Target, an LprI-like (lysozyme inhibitor) N-terminal domain-containing protein from Oxalobacteraceae: MKNYLFLVLIAASSLVSADPRYVPTERDVLGELSQRSKLPEAELKQILSNCDINQTNTNLCAYRDQIVVELTFKHAIDEWEKARDTDCAKSAERDYGGGSMKPTAQAICVIAETKKMIQRIRRVK

Starting antibody Fv: VH: QVQLQQWGAGLLKPSETLSLTCAVYGGSFSGYHWSWIRQPPGKGLEWIGEIDQSGRVNYNPSLKSRVTMSVDTSKNQFSLKVSSVTAADTAVYFCARLDPLSQNFDVWGKGTTVTVSS VL: QSVLTQPPSASGTPGQRVSISCSGSSSNNGIFLVWWYQQLPGTAPKLLIQFNFFRPSGVPDRFSGSKSGTSASLAISGLRSEDEADYYCAAIDSKLKVTVFGTGTKVTVL

Predicted structure:
């Protein structure tokens, strides 16, 4: 079991990567909103339960929605970077076996994958 | 334009294994999650699972004991197997691309009708 | 499992506005993010709305999404005969790590 699980983890070393089912927790969103707004979380919980009462509450509810999208995107980019780095390290190790060319090969791979992501983001309209 | 083409056996007997394959044309296989979604006759959509280019999977817990997905990156293909099928597995099966940056299913196959005889 | 409840049907005449609700259990502790999909008869679903509000390129602006509390809505203004389809909301159950689709709404254009 341990040796088989270790081999499975090597073959599935990318299991740590992207989580497309990520939704920020209410705690993370509330904490970030509290930090940006300078309001206590207890007060924000009341405000966010009453988004339509006045313009201040409407604005804070919109900021909460903005933070949800921002944290979701940040998480997706962070997970993509981890996957890129893992895949590039594997590719460089496979091709150069840990020789002196490995760090250069990794950097070239990271550059190429990052350029592909930049182009993908720029095509979104 | 990215297109998904899917195929597999459409008529099964109870206890057989459902096997479907989806091929990706006109776009990158890497950087996306590849999904199977099914729709029983006259009913709604049910997400089955997803797989990425490295073989990492995530399955619907209600189906997990019977579902296996795989990838063949040399062919830009991914596959679904559902073991021990019953009449409840009768559905149209779609493959779809999930974009992990936006978490949406932005490209879909045309569907494969799978019927499990009674 | 989370359930996203939609009305089974909705109808309108050409030019009218039709709204479809999507109500879910709060498996994400008050964070409610939905996507909307259109399924024309005999076809695969098509993305209409992402992140509650945003239309991808190519989706007409007569389709709009909104959210109020733990409920989301898709609105179709200026209803046309080609809008006759099934509409599904979708959300993420972050606890179970799954996508959940709504029960579906058949829109009929009278």
């Amino acid at each position: 079991m341990k040796n088989y699980l270790f081999l499975v983890l090597i073959a599935a070393s990318s299991l740590v990567s992207a989580d497309p089912r990520y939704v920020p927790t209410e705690r993370d969103v509330l904490g970030e909103l509290s930090q940006r707004s300078k309001l206590p979380e207890a007060e924000l919980k009341q405000i966010l339960s009453n988004c339509d009462i006045n313009q201040t509450n409407t604005n804070l509810c919109a900021y909460r929605d903005q933070i949800v999208v921002e944290l979701t995107f940040k998480h997706a980019i962070d997970e993509w970077e981890k996957a890129r780095d893992t895949d590039c390290a594997k590719s460089a190790e496979r091709d150069y076996g840990g020789g002196s060319m490995k760090p250069t090969a990794q950097a070239i791979c990271v550059i190429a994958e990052t350029k592909k992501m930049i182009q993908r983001i720029r095509r979104v309209k | 334009q990215v297109q998904l083409q899917q195929w597999g056996a459409g008529l099964l007997k109870p206890s057989e294994t459902l096997s479907l394959t989806c091929a990706v044309y006109g776009g990158s296989f890497s950087g996306y999650h590849w999904s199977w979604i099914r729709q029983p006759p006259g009913k709604g959509l049910e997400w089955i699972g997803e797989i990425d280019q490295s073989g990492r999977v995530n399955y619907n817990p209600s189906l997990k004991s019977r579902v296996t997905m795989s990838v063949d990156t040399s062919k830009n293909q991914f596959s679904l197997k559902v073991s021990s099928v019953t009449a409840a597995d009768t559905a149209v099966y779609f493959c779809a691309r999930l974009d992990p940056l936006s978490q949406n299913f932005d490209v879909w196959g045309k569907g494969t009708t799978v019927t499990v005889s009674s | 499992q989370s359930v996203l409840t939609q009305p089974p049907s909705a109808s309108g005449t050409p030019g009218q506005r039709v709204s479809i609700s999507c109500s879910g259990s709060s498996s994400n502790n008050g964070i409610f993010l939905v996507w909307w999909y259109q399924q024309l008869p005999g076809t695969a679903p098509k993305l209409l709305i992402q992140f509650n509000f945003f239309r991808p390129s190519g989706v007409p602006d007569r389709f709009s999404g909104s959210k109020s509390g733990t409920s989301a809505s898709l609105a179709i203004s200026g209803l046309r005969s080609e809008d006759e389809a099934d509409y599904y909301c979708a959300a993420i159950d972050s606890k179970l790590k799954v996508t959940v689709f709504g029960t579906g709404t058949k829109v009929t254009v009278l």

The site on the target combined a loop running from Val16 to Val23 with a helical surface spanning Arg64 to Asp87 and extending to Arg120. Numbering is sequential along each chain. Antibody residues are marked VH or VL, and all others belong to the target. Every structure and binding effect described here was predicted by computation, and none was measured.

## Variant 1: VH position 103

With VH Q103L in CDR-H3, the antibody was predicted to bind more tightly. The glutamine had hydrogen-bonded to the backbone of target Tyr22, whereas leucine lay against Pro20, joined by VH Pro100. Nonpolar contact with the proline ring may have outweighed the lost bond. This variant became the current lead.

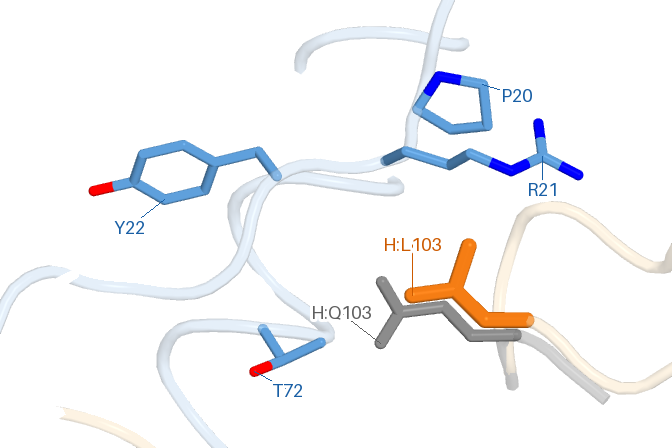
VH Q103L beside target Pro20, Arg21 and Tyr22, with the old side chain gray, the new one orange and target residues blue. Dashes in these pictures mark polar contacts in a single prediction; some don't hold up in repeat predictions, and the text doesn't count them.

## Variant 2: four changes of charge

VH E50D, L98E and D99L were combined with VL K97G, and the modelled interface deteriorated sharply. In the lead, VH Glu50 and VH Asp99 formed salt bridges with target Arg21 and Arg120, respectively. The variant could not be placed reliably on the target. Shortening one acid and removing the other were plausible causes, though neither was tested alone.

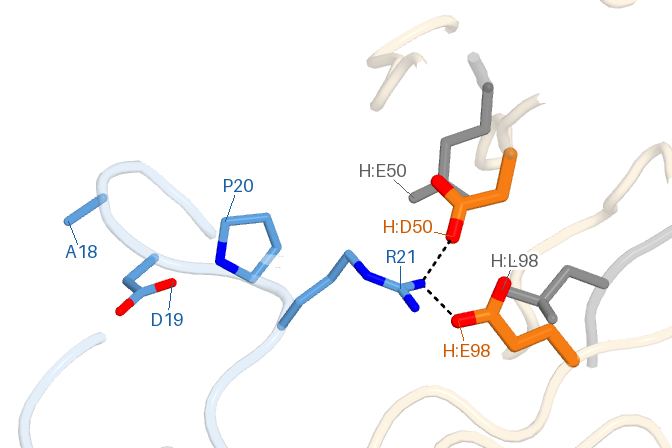
VH E50D and L98E with target Asp19, Pro20 and Arg21.

## Variant 3: VL position 31

VL I31G in CDR-L1 was predicted to be very harmful. Isoleucine had rested against target Glu26 and Val68, while glycine only grazed Asp65. The antibody shifted, and both VH Ser54 and VH Arg56 lost their bonds to Asp87, so some of the cost may have arisen far from the substitution.

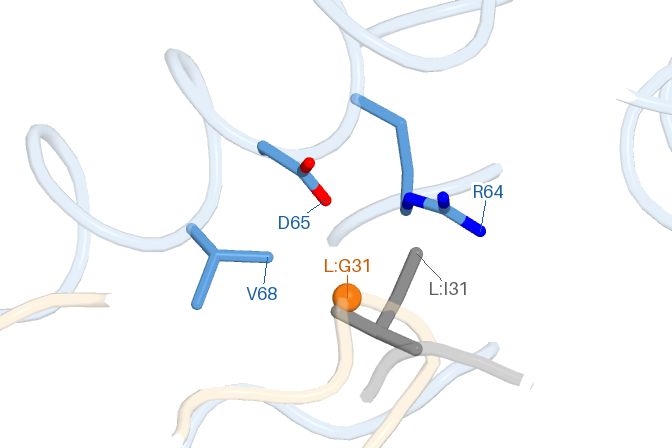
VL I31G near target Arg64, Asp65 and Val68, with the old binder laid onto the new pose.

## Variant 4: VL position 51

The variant carrying VL F51R in CDR-L2 was predicted to bind far more weakly. Phenylalanine had covered target Val69 and Thr72, and no dependable arrangement emerged with arginine. A charged group was probably a poor match for this largely nonpolar patch.

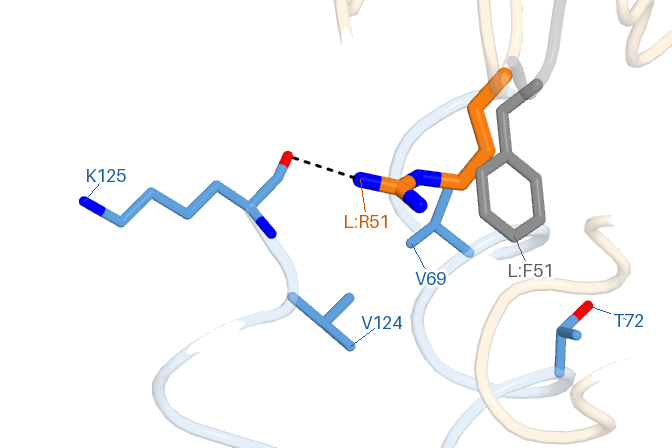
VL F51R with target Val69, Thr72, Val124 and Lys125.

## Variant 5: substitutions in four loops

Together, VH R56S and L103Y and VL I31L and K97R made predicted binding much worse. VH Tyr103 bonded to the backbone of target Pro20 and Tyr22, and VL Leu31 lay along Thr25, Glu26 and Val29. However, Asp87 lost its salt bridge to VH Arg56 and its hydrogen bond to VH Ser54, and VL Arg97 scarcely reached Asp19. The new contacts apparently could not cover the losses.

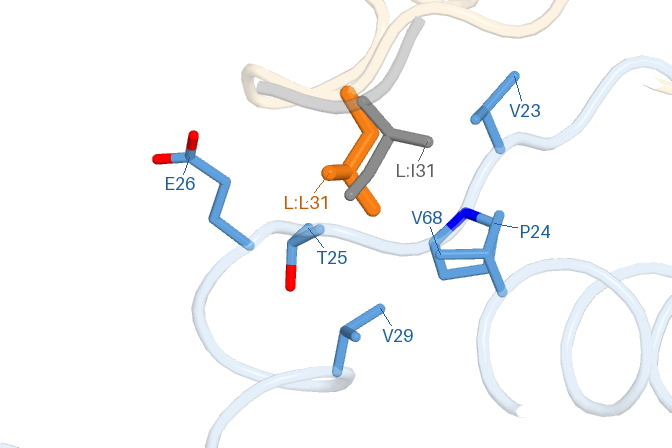
VL I31L among target Thr25, Glu26, Val29 and Val68.

## Variant 6: VH position 31

After VH G31Y in CDR-H1, the modelled interface deteriorated greatly. The glycine's backbone had hydrogen-bonded to target Arg120, and the tyrosine variant had no trustworthy placement. Such a close backbone approach may have left no room for a ring.

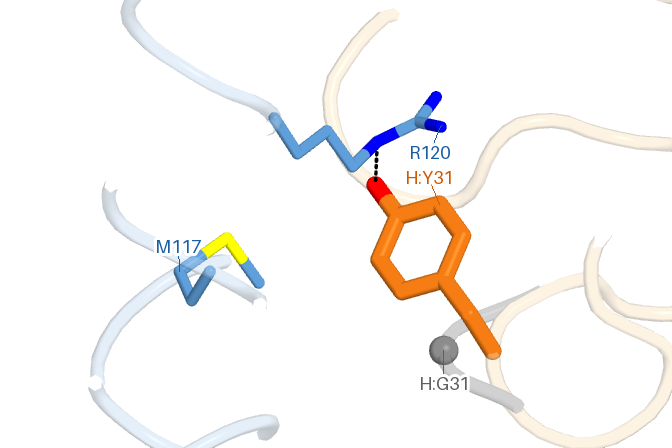
VH G31Y with target Met117 and Arg120.

## Variant 7: CDR-H3 and CDR-L3

VH L98H, L103Q and N104D, together with VL V98T, were predicted to be helpful. VH His98 pressed against target Arg21, which leucine had only brushed, and VH Gln103 restored the bond to the Tyr22 backbone. VH Leu101 also gained contact with Arg120, and VL Lys97 with Arg21. VH position 104 still made no steady contact, and VL position 98 stayed at the fringe of Arg21. No single substitution could be credited, and all four passed into the current lead.

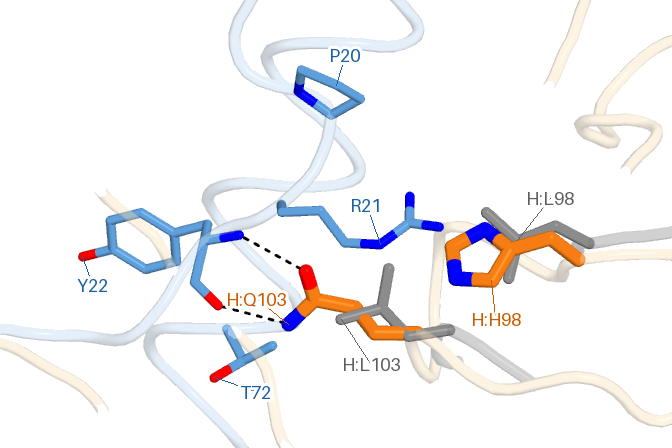
VH L103Q and L98H beside target Pro20, Arg21 and Tyr22.

## Variant 8: three smaller VL side chains

With VL I31G, S94A and K97G, the antibody was predicted to bind more weakly. VL Ile31 had touched target Val23, Glu26 and Val68, and VL Lys97 had paired with Asp19. The glycines preserved neither that packing nor the salt bridge. As the antibody shifted, VH Arg56 exchanged Asp87 for Glu79, and VH Ser54 also let go of Asp87.

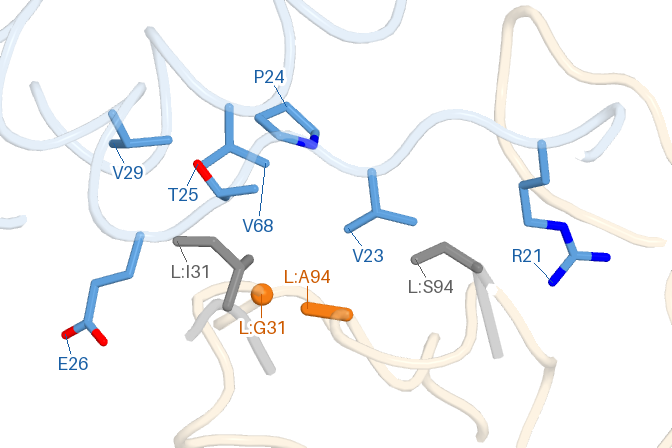
VL I31G and S94A with target Arg21, Val23, Glu26 and Val68.

## Variant 9: three aspartates and a glutamine

VH S30D and L101D plus VL N29Q and S94D were predicted to be severely harmful. VH Leu101 had nestled among target Phe73, Ala76, Ile77 and Arg120, whereas aspartate only skimmed Thr72. VL Gln29 lost the asparagine's bonds to the backbone of Val23 and Glu26, and the antibody adopted a different pose. Burying a carboxylate among nonpolar groups is costly, making VH L101D a likely but unproven contributor.

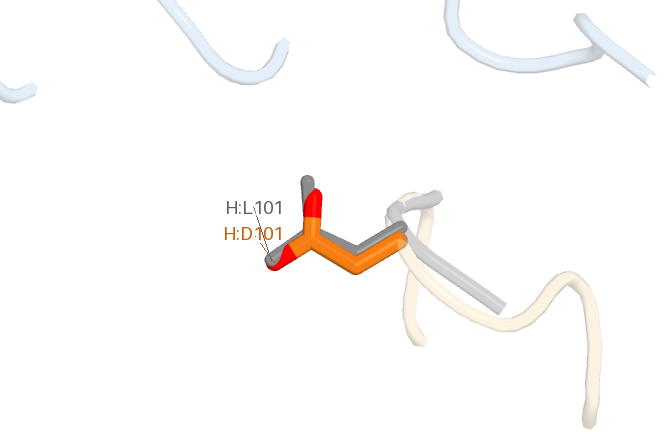
VH L101D, with the old binder laid onto the new pose and no target residue close enough to draw.

## Variant 10: CDR-H2 and CDR-H3

A variant combining VH R56N, D99K and Q103L was predicted to bind far worse. It gave no reliable complex. The substitutions removed the salt-bridge partners of target Asp87 and Arg120, and VH Lys99 would have brought a positive charge toward Arg120. These changes seemed likelier causes than VH Q103L, which had been favorable alone in the starting design.

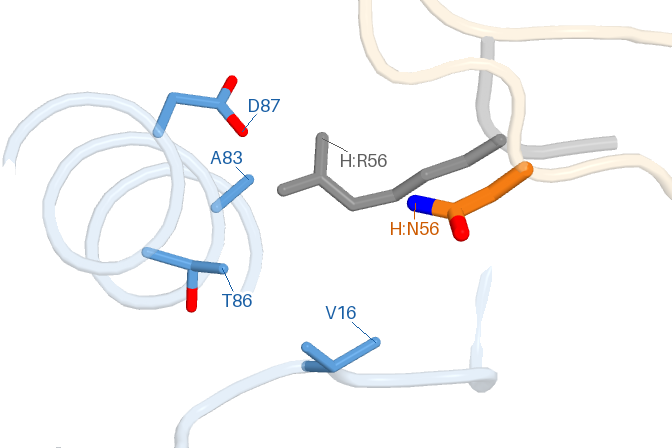
VH R56N near target Ala83 and Asp87, with the variant laid onto the earlier design's pose.

## Variant 11: three acids and a proline

VH R56D was introduced with VL N29D, G30E and F51P, and the modelled interface deteriorated markedly. VH Asp56 paired with target Lys90 but sat close to the like-charged Asp87, formerly the arginine's partner. VL Pro51 lost the ring's contacts with Val69 and Thr72. Although VL Glu30 reached Val23, VL Asp29 no longer bonded to that residue's backbone. The damage may have had several sources.

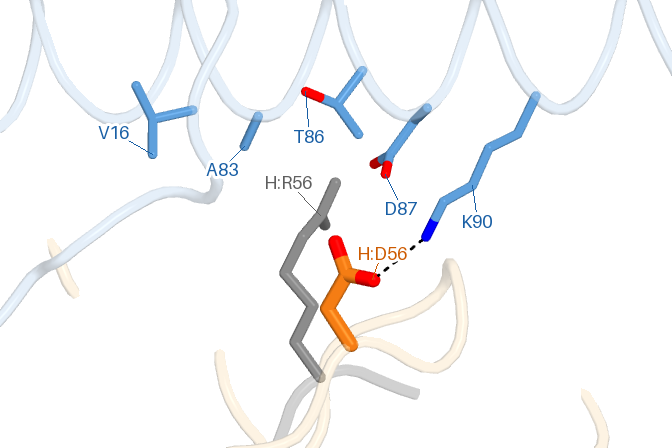
VH R56D beside target Ala83, Asp87 and Lys90.

## Variant 12: serine at VH position 56

On its own, VH R56S was predicted to be harmful. Arginine had lain against target Ala83 and formed a salt bridge with Asp87, while serine made no lasting contact. The neighboring bond from VH Ser54 to Asp87 also disappeared, suggesting that the arginine helped hold CDR-H2 against the helix in this lead.

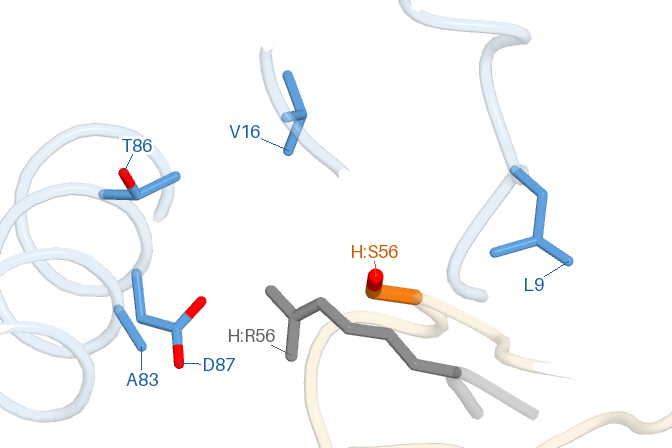
VH R56S with target Ala83, Thr86 and Asp87.

## Variant 13: VL position 31 in another background

VL I31G, now made alone in the lead from variant 7, left predicted binding about the same. Packing against target Val23, Glu26 and Val68 vanished, and a shift again separated VH Ser54 and VH Arg56 from Asp87. This time VH Ser30 hydrogen-bonded to Asp87, while VH Tyr32 bonded to Arg120. The replacement partner for Asp87 may explain the contrast with variants 3 and 8. The substitution was not kept.

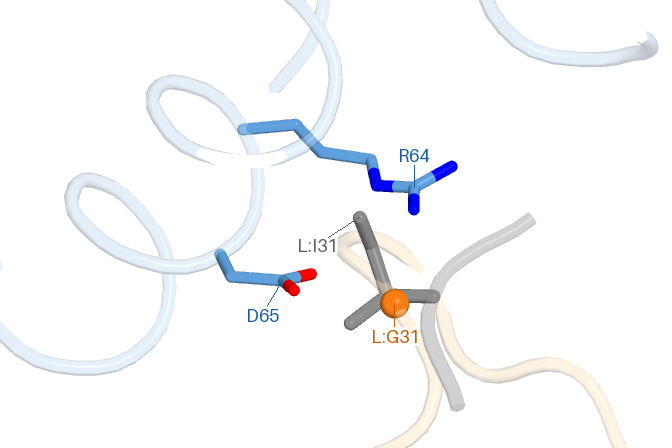
VL I31G near target Arg64 and Asp65, with the old binder laid onto the new pose.

## Variant 14: substitutions in three loops

With VH R56F and H98Q and VL I31V, the antibody was predicted to bind much more weakly. VH Gln98 hydrogen-bonded to target Arg21, and VL Val31 retained contact with Val23 and Val68 but not Glu26. VH Phe56 lay against Ser17, Ala18 and Pro20, and Asp87 lost both its CDR-H2 bonds. That uncompensated loss plausibly contributed.

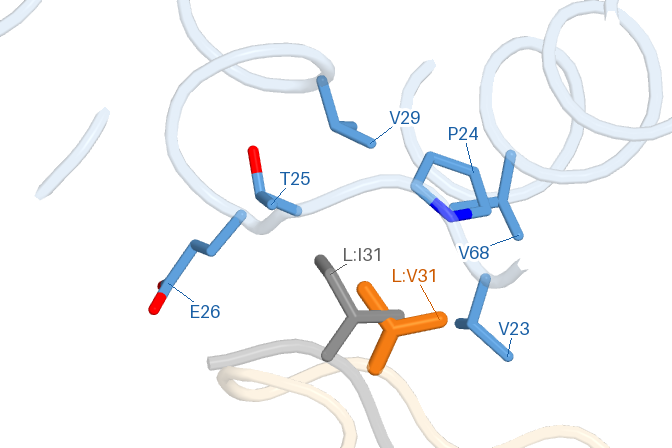
VL I31V among target Val23, Glu26 and Val68.

## Variant 15: CDR-H3 and two VL phenylalanines

VH H98L was combined with VL F32R and F53V, and the modelled interface improved. VL Arg32 lay against target Arg64, where phenylalanine had found no steady partner; arginines can pack together despite their like charges. VL Val53 gave up contact with Asp65, and VH Leu98 stayed against Arg21.

The antibody shifted, with VH Ser30 taking over Asp87 from VH Ser54 and VH Arg56, and VH Tyr32 bonding to Arg120. The gain may have come from this repositioning, but could not be assigned to one substitution. This variant became the current lead.

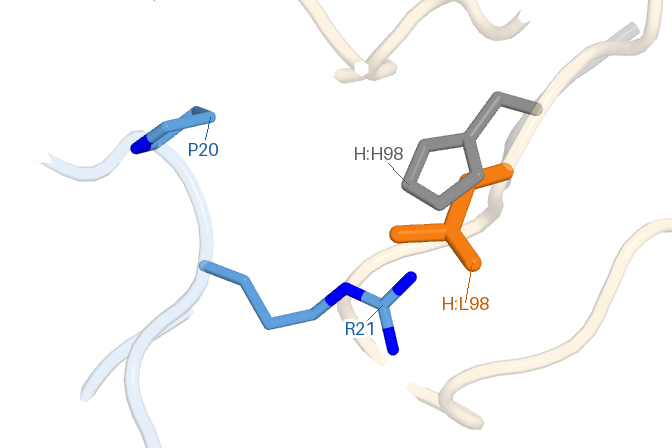
VH H98L beside target Pro20 and Arg21.

## Variant 16: glutamine at VH position 56

VH R56Q was predicted to be harmless, with no clear gain. In this lead, the arginine touched target Pro20 and paired with Glu79. Glutamine instead met Ala18, while VH His33 picked up a hydrogen bond to Glu79. The arginine probably mattered less once it no longer held Asp87. The lead was unchanged.

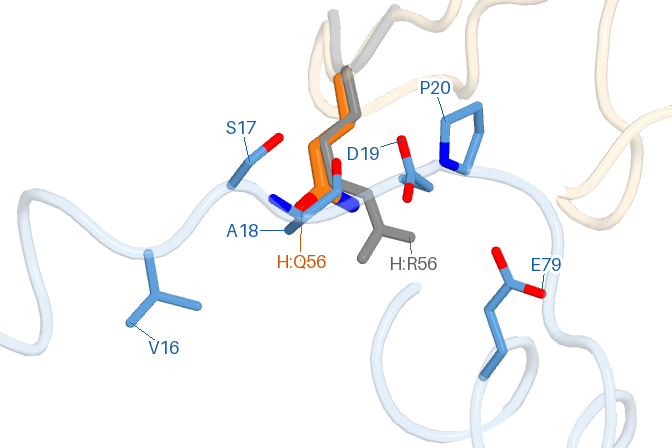
VH R56Q with target Ala18, Pro20 and Glu79.

## Variant 17: VL position 98

VL T98A in CDR-L3 made little difference to predicted binding. Both threonine and alanine only brushed target Arg21, so there was presumably little to gain or lose. It was not carried forward.

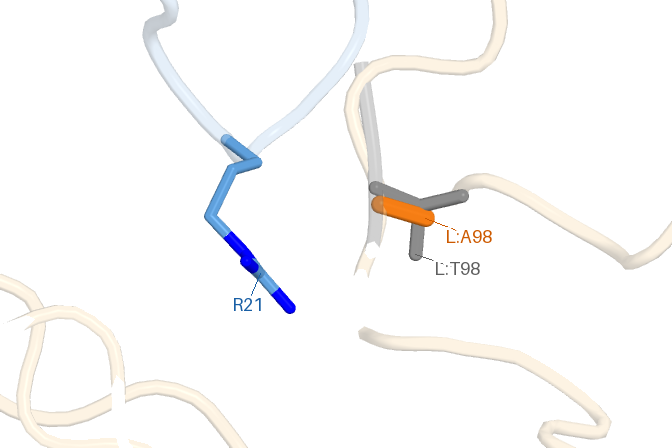
VL T98A near target Arg21.

## The resulting design

The best design overall was variant 15: VH: QVQLQQWGAGLLKPSETLSLTCAVYGGSFSGYHWSWIRQPPGKGLEWIGEIDQSGRVNYNPSLKSRVTMSVDTSKNQFSLKVSSVTAADTAVYFCARLDPLSQDFDVWGKGTTVTVSS VL: QSVLTQPPSASGTPGQRVSISCSGSSSNNGIRLVWWYQQLPGTAPKLLIQFNVFRPSGVPDRFSGSKSGTSASLAISGLRSEDEADYYCAAIDSKLKTTVFGTGTKVTVL

It differed from the start by VH N104D and VL F32R, F53V and V98T, and was predicted to bind far more tightly.

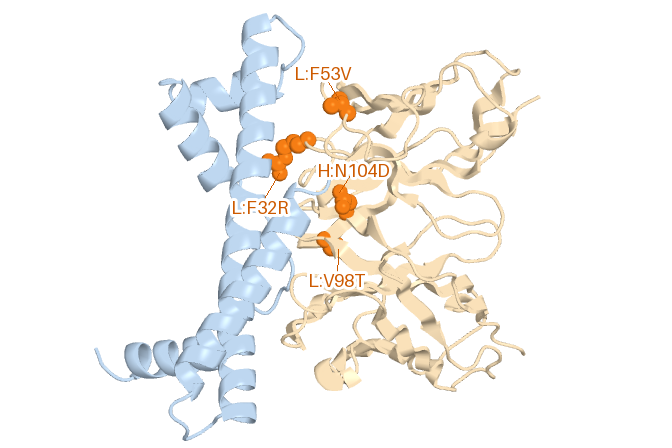
The final complex, with the target pale blue, the binder pale orange and side chains that differ from the start as orange spheres.

## What this target wants

The predictions favored acids facing two target arginines: VH Glu50 at Arg21 and VH Asp99 at Arg120. Hydrogen bonds surrounded these pairs, from VH Gln103 and VL Thr99 to Arg21, and from VH Tyr32 and the backbone of VH Gly31 to Arg120. The helical surface favored hydrophobic side chains, with VH Leu101 against Phe73, Ala76 and Ile77, and VL Leu33 and VL Phe51 around Val68 and Val69.

The models also favored a polar partner for Asp87, supplied by VH Ser54 and VH Arg56 in one pose, or VH Ser30 and VH Gln53 in the final one. The value of VH Arg56 and VL Ile31 depended on the surrounding sequence and pose.

The clearest things to avoid were a bulky ring at VH position 31 and a positive charge in place of VL Phe51. Combined substitutions argued less directly against removing the acid at VH position 99, putting a charge at VH position 101, or leaving Asp87 without a bonding partner.